# Antibody Fv mutations against Staphylococcus aureus ComGD

The binder covered a surface of strands and adjoining loops on ComGD, a minor pilin of the competence type IV pilus of Staphylococcus aureus. Aromatic and aliphatic side chains lay there among asparagines and charged residues. All structures and binding outcomes described here were computed, not measured.

Target sequence: MSIFLLLTMTSKGLSNLRVIDDEANIISFITELNYIKSQAIANQGYINVRFYENSDTIKVIENNKIRFLKLKVGKIINVAKVDIIAFDKKGNINKFGSITIDNNNSIYRIIFHIEKGRIRYEKL

Starting Fv: VH: EVQLVESGGGLVQPGGSLRLSCAASGFTFSDYDMHWVRKAPGKGLEWVARIDIEPDFTRYADSVKGRFTISADTSKNTAYLQMNSLRAEDTAVYYCSRGGDTPFEGLPYWGQGTLVTVSS VL: DIQMTQSPSSLSASVGDRVTITCRASQDIYLYLAWYQEKPGKAPKLLIYSATSLQSGVPSRFSGSRSGTDFTLTISSLQPEDFATYYCQQYSNYLYTFGQGTKVEIK

Predicted starting complex, target first:
Amino acid sequence: MSIFLLLTMTSKGLSNLRVIDDEANIISFITELNYIKSQAIANQGYINVRFYENSDTIKVIENNKIRFLKLKVGKIINVAKVDIIAFDKKGNINKFGSITIDNNNSIYRIIFHIEKGRIRYEKL
Amino acid sequence: EVQLVESGGGLVQPGGSLRLSCAASGFTFSDYDMHWVRKAPGKGLEWVARIDIEPDFTRYADSVKGRFTISADTSKNTAYLQMNSLRAEDTAVYYCSRGGDTPFEGLPYWGQGTLVTVSS
Amino acid sequence: DIQMTQSPSSLSASVGDRVTITCRASQDIYLYLAWYQEKPGKAPKLLIYSATSLQSGVPSRFSGSRSGTDFTLTISSLQPEDFATYYCQQYSNYLYTFGQGTKVEIK
């Protein structure tokens, strides 16, 4: 019983940890985007974010400074009219739309709202 | 000072190949997007191709897709346009251009252009 | 793909005239529109970016405006050096698109 229970727990535990890691990676990415929104508000200026299809790379442009973010796992597979977004000094996003991320095990859609720059996600 | 210098234009027969170069200076090459734009005789400006140097992301106009390849060599600060299966309608002055410091700025920097003539 | 319909294709004008050129996008492009001036034998020159912003070093007689997907370049008082071809260009996605151009000629 203890060996069977241990094998069952380790198999189930590994599966559950992978599901948690997948969602945690998406939440971590959205947290980075919300941090960028907060920087635009604090610095009273636009911050632009460009997404690249079939890539794990995101370009962030603040004034004339350029930096790159990378997805920890997976890649962007669709940018549905939002290959670039801009956070303004009020925290609004310039356009409604979504991107789709293949997180190796699951597919997530990240949805950008204009007002208050609200960012939500859904598992597809 | 941002400078872009195109080279490699010339006369070529239909079906031939040519490689254009765009030597860049005065900026951190890997930070920006590079573009090729052409002006054919009696026609308007036509966007041809782009490369975002990082993450090495390329896109092409439908008129050249499958025949032209844009690339970059960061060790030489140089962008290239490999043109294969050339046609008479590809005759144009070819410009390289760099995107702005932000996505709001369009194409603020241009080279002088290099002439490509496709004729038998 | 996003198409840019520019009008007129050409116009004749005199020095001092007010000139208006229009461009229509086939879909919403936000503020991602630029205007360029092209003269024979010279590279295009950026005049207006972000629909309404004047590029550094461009005379204030040039202005841009936006109403939805309709964009306008205005030259308030045409000068001899303004006889050229003008292009709008959208850059709201990775596939940039130019309008067909407007040639401004001496009357």

Binder residues are marked HC (heavy chain) or LC (light chain), and numbering is sequential along each chain. Each step was made from, and compared with, the best design so far, called the reference.

Step 1. HC F104L and LC Y94R replaced aromatics in CDR-H3 and CDR-L3. HC Phe104 had rested against target Tyr46 and Asn48, and LC Tyr94 against target Val79 and Asp83, its backbone hydrogen-bonded to the latter. This variant was predicted to bind far more loosely and was dropped. It could not be placed reliably on the target, so a need for either ring was only an inference.

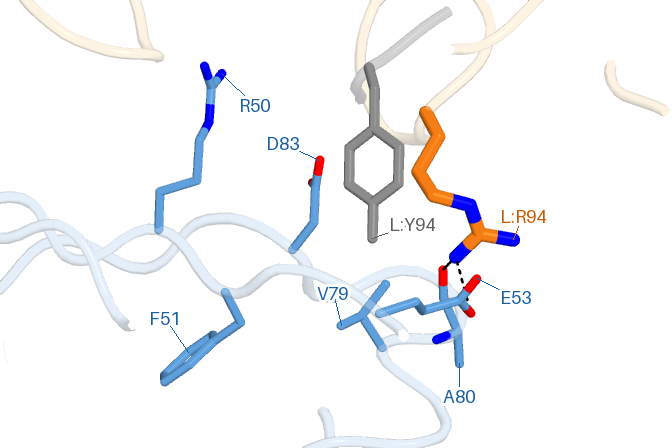
LC Y94R near target Arg50, Val79 and Asp83, with the old side chain gray, the new one orange and target residues blue. Throughout, dashed lines are the polar contacts of just the one model drawn; the discussion ignores those that don't recur across predictions.

Step 2. HC D52E and HC D101E lengthened two acids, and LC S92G removed a side chain. HC Asp52 in CDR-H2 had touched and hydrogen-bonded to target Tyr52, HC Asp101 had met target Asn64, and LC Ser92 had grazed target Asp83 and Ile84. With these swaps the Fv ended up a far weaker predicted binder, and the reference stood. Both glutamates kept the old contacts, and LC Gly92 remained peripheral. HC Glu52 added a salt bridge to target Lys59, while HC Asp31 lost its backbone hydrogen bond to that lysine. This exchange may have been unfavorable, but did not clearly explain so large a drop.

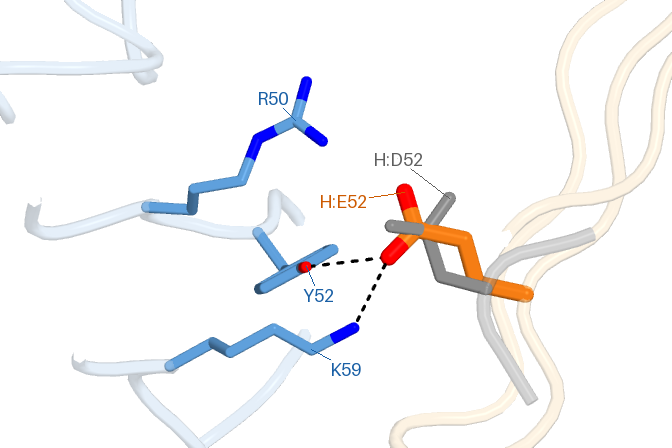
HC D52E with target Arg50, Tyr52 and Lys59.

Step 3. HC F104V shrank the residue lying against target Tyr46 and Asn48, and LC N93D put an acid where asparagine had brushed target Asp83. Affinity was estimated to be far lower than that of the reference, so neither was kept. No dependable binding geometry emerged. Valine may have been too short to replace the ring, or the new acid may have repelled target Asp83.

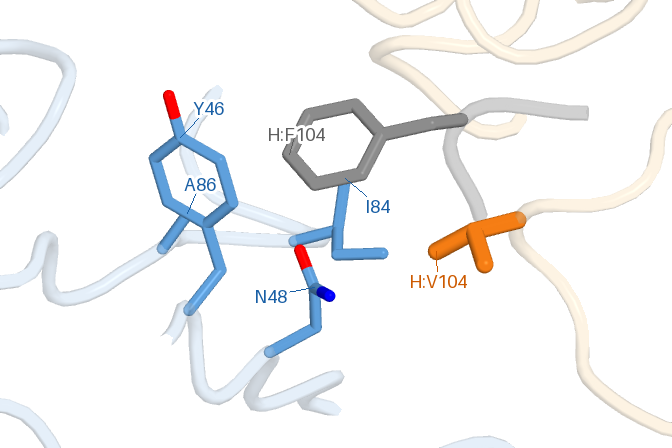
HC F104V with target Tyr46, Asn48, Ile84 and Ala86.

Step 4. HC D31Y was combined with HC D52G. HC Asp31 in CDR-H1 had touched target Ile66 and hydrogen-bonded through its backbone to target Lys59, while HC Asp52 had engaged target Tyr52. The pair was expected to make a far looser binder and was discarded. The modelled complex was too uncertain to interpret, though glycine could not have supplied the side-chain contacts of aspartate.

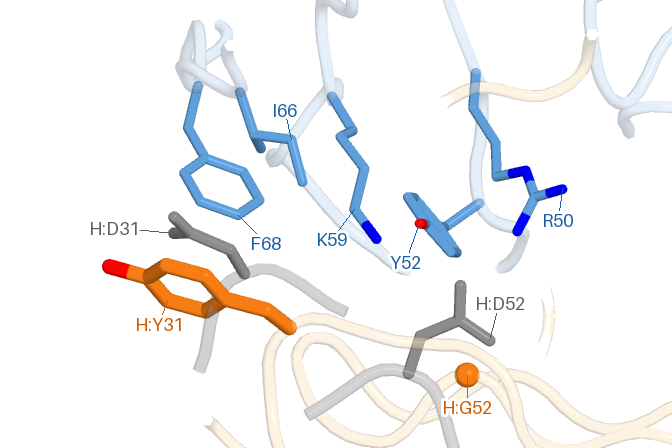
HC D31Y and HC D52G with target Tyr52, Lys59 and Ile66.

Step 5. LC S92T and LC Y94Q altered CDR-L3, where the serine had skimmed target Asp83 and Ile84 and the tyrosine had covered target Val79 and Asp83. The variant was predicted to bind more loosely and was not kept. LC Gln94 preserved the old contacts and reached target Glu53, while LC Thr92 made little contact. Elsewhere, HC Asp52 gained a salt bridge to target Arg50, LC Tyr30 hydrogen-bonded to the target Asn94 backbone, and HC Phe104 traded target Tyr46 for Ala86. The polar gains perhaps failed to repay the lost aromatic packing.

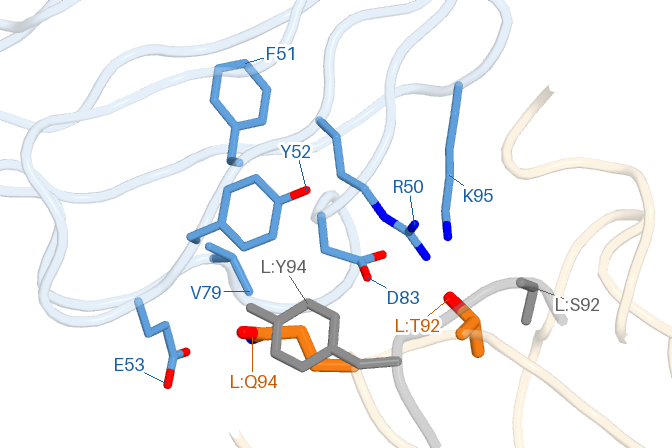
LC Y94Q and LC S92T with target Glu53, Val79, Asp83 and Lys95.

Step 6. HC D101S removed a charge beside target Asn64, and LC Y30F removed the hydroxyl from a CDR-L1 ring resting on target Asn94. With both swapped in, predicted binding ended up about level with the reference, which was retained. Each new residue kept its predecessor's contact, suggesting that neither charge nor hydroxyl contributed much in this design.

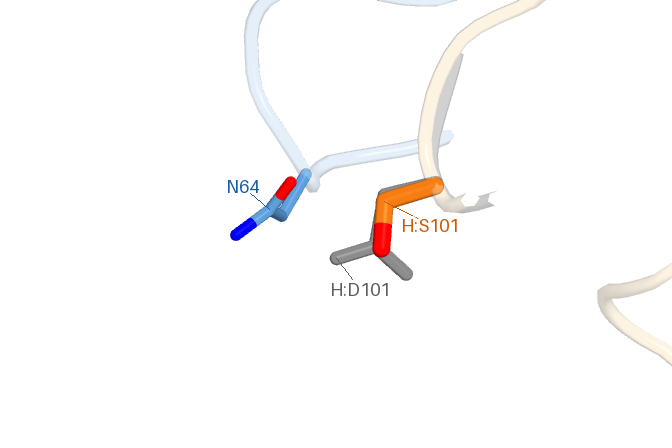
HC D101S with target Asn64.

Step 7. LC S92E placed an acid where serine had lightly touched target Asp83 and Ile84, and LC Y94F took the hydroxyl off the ring beside target Val79 and Asp83. Estimated affinity was far lower, and the reference stayed. The variant had no trustworthy placement. Repulsion between LC Glu92 and target Asp83 was a plausible cause, although the mutations were not separated.

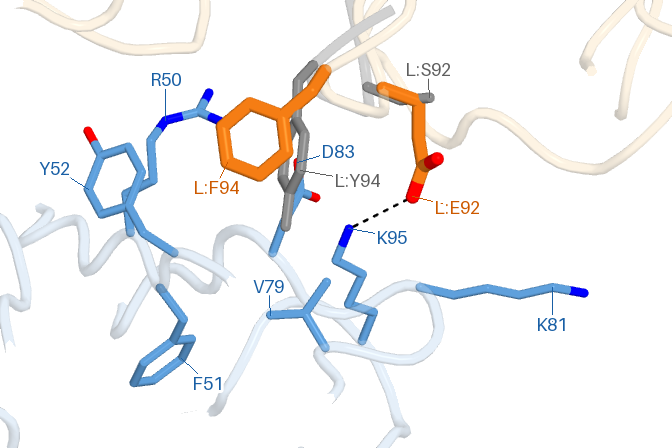
LC Y94F and LC S92E with target Val79, Asp83 and Lys95.

Step 8. HC D33S, HC D56G and HC T102G trimmed a side chain in each heavy-chain CDR. Neither aspartate had contacted the target consistently, whereas HC Thr102 had leaned on target Ile61 and Asn63. Together they were expected to make a tighter binder, which became the reference. HC Ser33 just reached target Lys59, HC Gly56 made no lasting contact, and HC Gly102 grazed target Ile61. HC Glu54 gained a salt bridge to target Lys70 and LC Tyr32 a hydrogen bond to target Asn48, while HC Asp101 and HC Pro103 lost packing. Reduced negative charge or a more flexible CDR-H3 may have let the Fv settle differently.

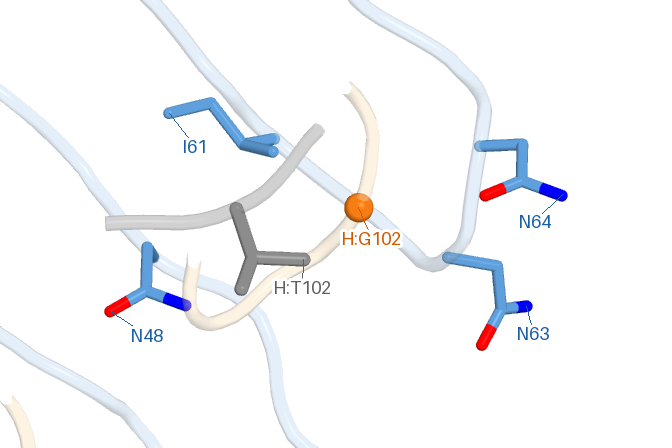
HC T102G with target Asn48, Ile61, Asn63 and Asn64.

Step 9. HC P55T and HC F57I put branched residues into CDR-H2. The proline had lain against target Tyr52 and Thr57, and the phenylalanine against the same tyrosine. The variant was predicted to bind far more loosely and was dropped. Its position on the target was unresolved. Losing proline's rigidity or the aromatic ring may have spoiled the fit around target Tyr52.

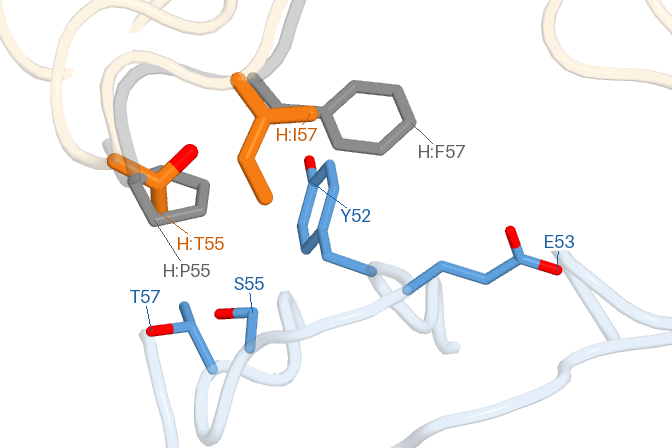
HC P55T and HC F57I, laid onto the earlier design's pose, with target Tyr52, Glu53, Ser55 and Thr57.

Step 10. HC P55M replaced the same proline, alongside LC Y94E. In this reference LC Tyr94 had touched target Arg50 and Asp83, with hydrogen bonds to that aspartate and the target Phe51 backbone. The swaps left a far weaker predicted binder and were not kept. No reliable complex was obtained. Methionine may have loosened CDR-H2, and glutamate may have been repelled by target Asp83.

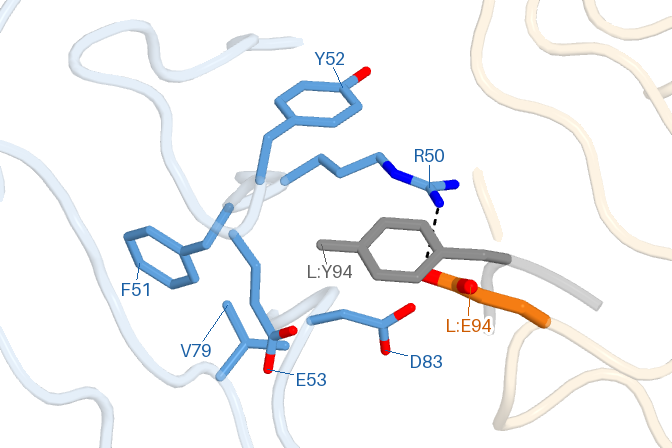
LC Y94E with target Arg50, Phe51, Glu53 and Asp83.

Step 11. LC Y30W enlarged the ring on target Asn94, and LC Y94F removed the hydroxyl near the target Phe51 backbone. Affinity was estimated to be higher, and both mutations entered the reference. LC Trp30 spread across target Tyr46, Ala86 and Asn94. LC Phe94 lost the bond to target Phe51, but kept its other contacts and added target Tyr52. Broader aromatic packing probably helped, with either residue's share unknown. The result also pointed to LC S92E as the likelier problem in step 7.

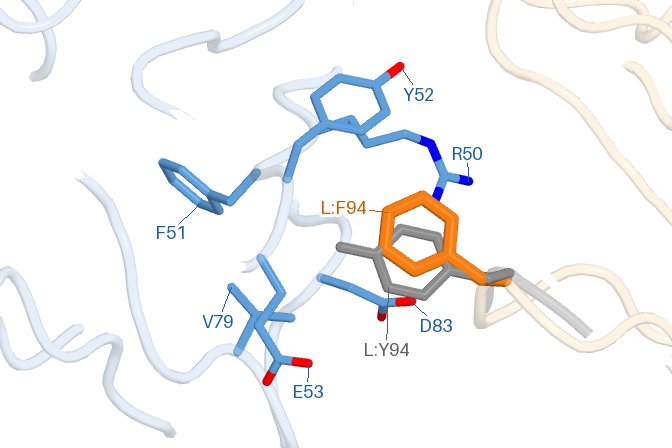
LC Y94F with target Arg50, Phe51, Tyr52 and Asp83.

Step 12. HC E54K reversed a charge that had paired with target Lys70 beside target Phe68, and LC F94Y returned the hydroxyl to the ring on target Arg50, Tyr52 and Asp83. Binding was expected to be neither appreciably tighter nor looser, so the reference stood. HC Lys54 still touched target Phe68 but lost the salt bridge, and HC Asp31 moved from target Ile66 to Phe68. LC Tyr94 regained target Val79 and the bond to target Phe51. The effects may have cancelled, or both may have been small.

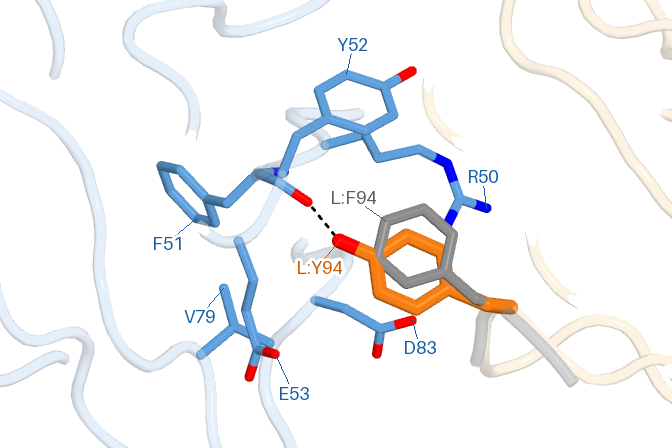
LC F94Y with target Arg50, Phe51, Tyr52 and Val79.

Step 13. HC D52S shortened the residue hydrogen-bonded to target Tyr52, and HC P103Y replaced a proline whose backbone had bonded to target Asn48. The variant was predicted to bind far more loosely and was discarded. The Fv shifted, leaving HC Ser52 without a stable partner and HC Tyr103 only brushing target Tyr46. HC Arg59 lost its salt bridge to target Glu53, and HC Phe104 left target Tyr46. Either mutation could have caused the shift, and separating the like charges of HC Arg50 and target Arg50 apparently did not compensate.

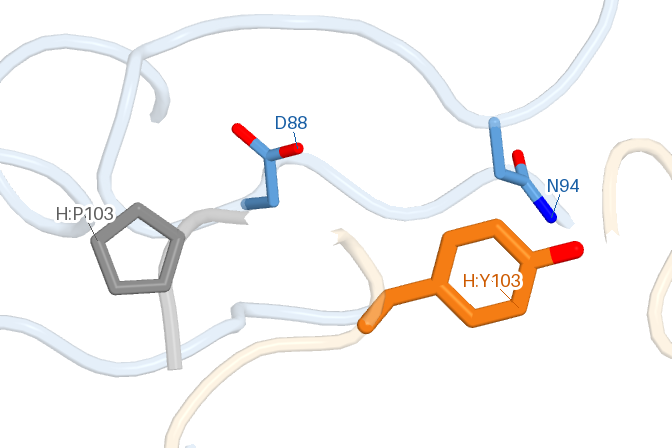
HC P103Y, with the old binder laid onto the new pose, near target Asp88 and Asn94.

Step 14. HC G102R added a long cationic side chain where glycine had grazed target Asn48, Ile61 and Asn64. LC F94Y again changed the ring on target Arg50, Tyr52 and Asp83. With these swaps the Fv ended up a stronger predicted binder and became the reference. HC Arg102 lay along target Asn64 and Lys65, HC Asp101 gained target Ile66, and HC Phe104 regained target Asn48. LC Tyr94 hydrogen-bonded to the backbones of target Phe51 and Glu53. Arginine's reach, those hydrogen bonds, or both could have accounted for the gain.

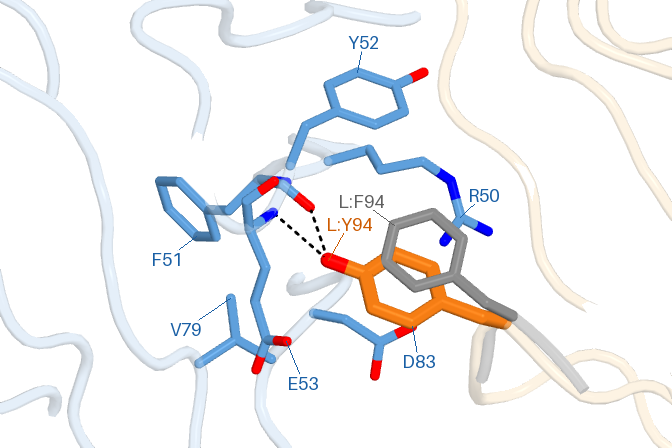
LC F94Y with target Phe51, Glu53, Val79 and Asp83.

The step 14 design was the best overall, with a confidently modelled interface and far better predicted binding than the start. It carried HC D33S, HC D56G, HC T102R and LC Y30W, with LC Tyr94 restored.

Final Fv: VH: EVQLVESGGGLVQPGGSLRLSCAASGFTFSDYSMHWVRKAPGKGLEWVARIDIEPGFTRYADSVKGRFTISADTSKNTAYLQMNSLRAEDTAVYYCSRGGDRPFEGLPYWGQGTLVTVSS VL: DIQMTQSPSSLSASVGDRVTITCRASQDIWLYLAWYQEKPGKAPKLLIYSATSLQSGVPSRFSGSRSGTDFTLTISSLQPEDFATYYCQQYSNYLYTFGQGTKVEIK

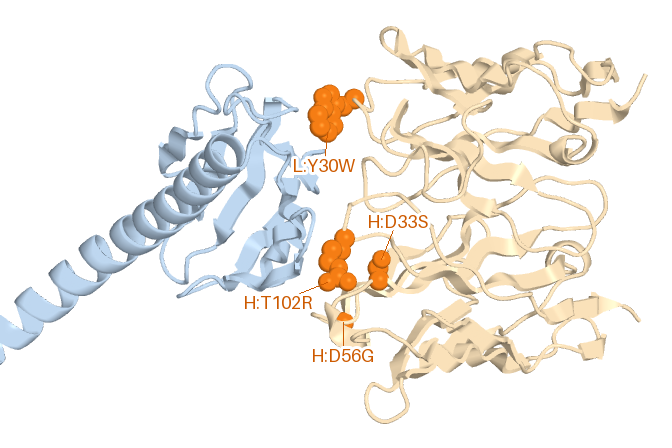
The final complex, with the target pale blue, the binder pale orange and side chains that differ from the start as orange spheres.

The predictions favored aromatic packing supported by polar contacts. On the light chain that meant a broad ring, LC Trp30, over target Tyr46, Ala86 and Asn94, with LC Tyr32 hydrogen-bonding nearby and tyrosine or phenylalanine at LC 94 beside target Asp83. On the heavy chain it meant HC Phe104 against target Asn48, Ile61 and Ile84, and the short acid HC Asp52, rigid HC Pro55 and aromatic HC Phe57 around target Tyr52. HC Glu54 and HC Arg59 supplied complementary charges, while HC 102 accommodated glycine or arginine. Because mutations were always combined, the cautions remained inferences: the predictions disfavored non-aromatic residues at HC 104 or LC 94, replacement of HC Asp52, HC Pro55, HC Phe57 or HC Pro103, and acids at LC 92 to 94 near target Asp83.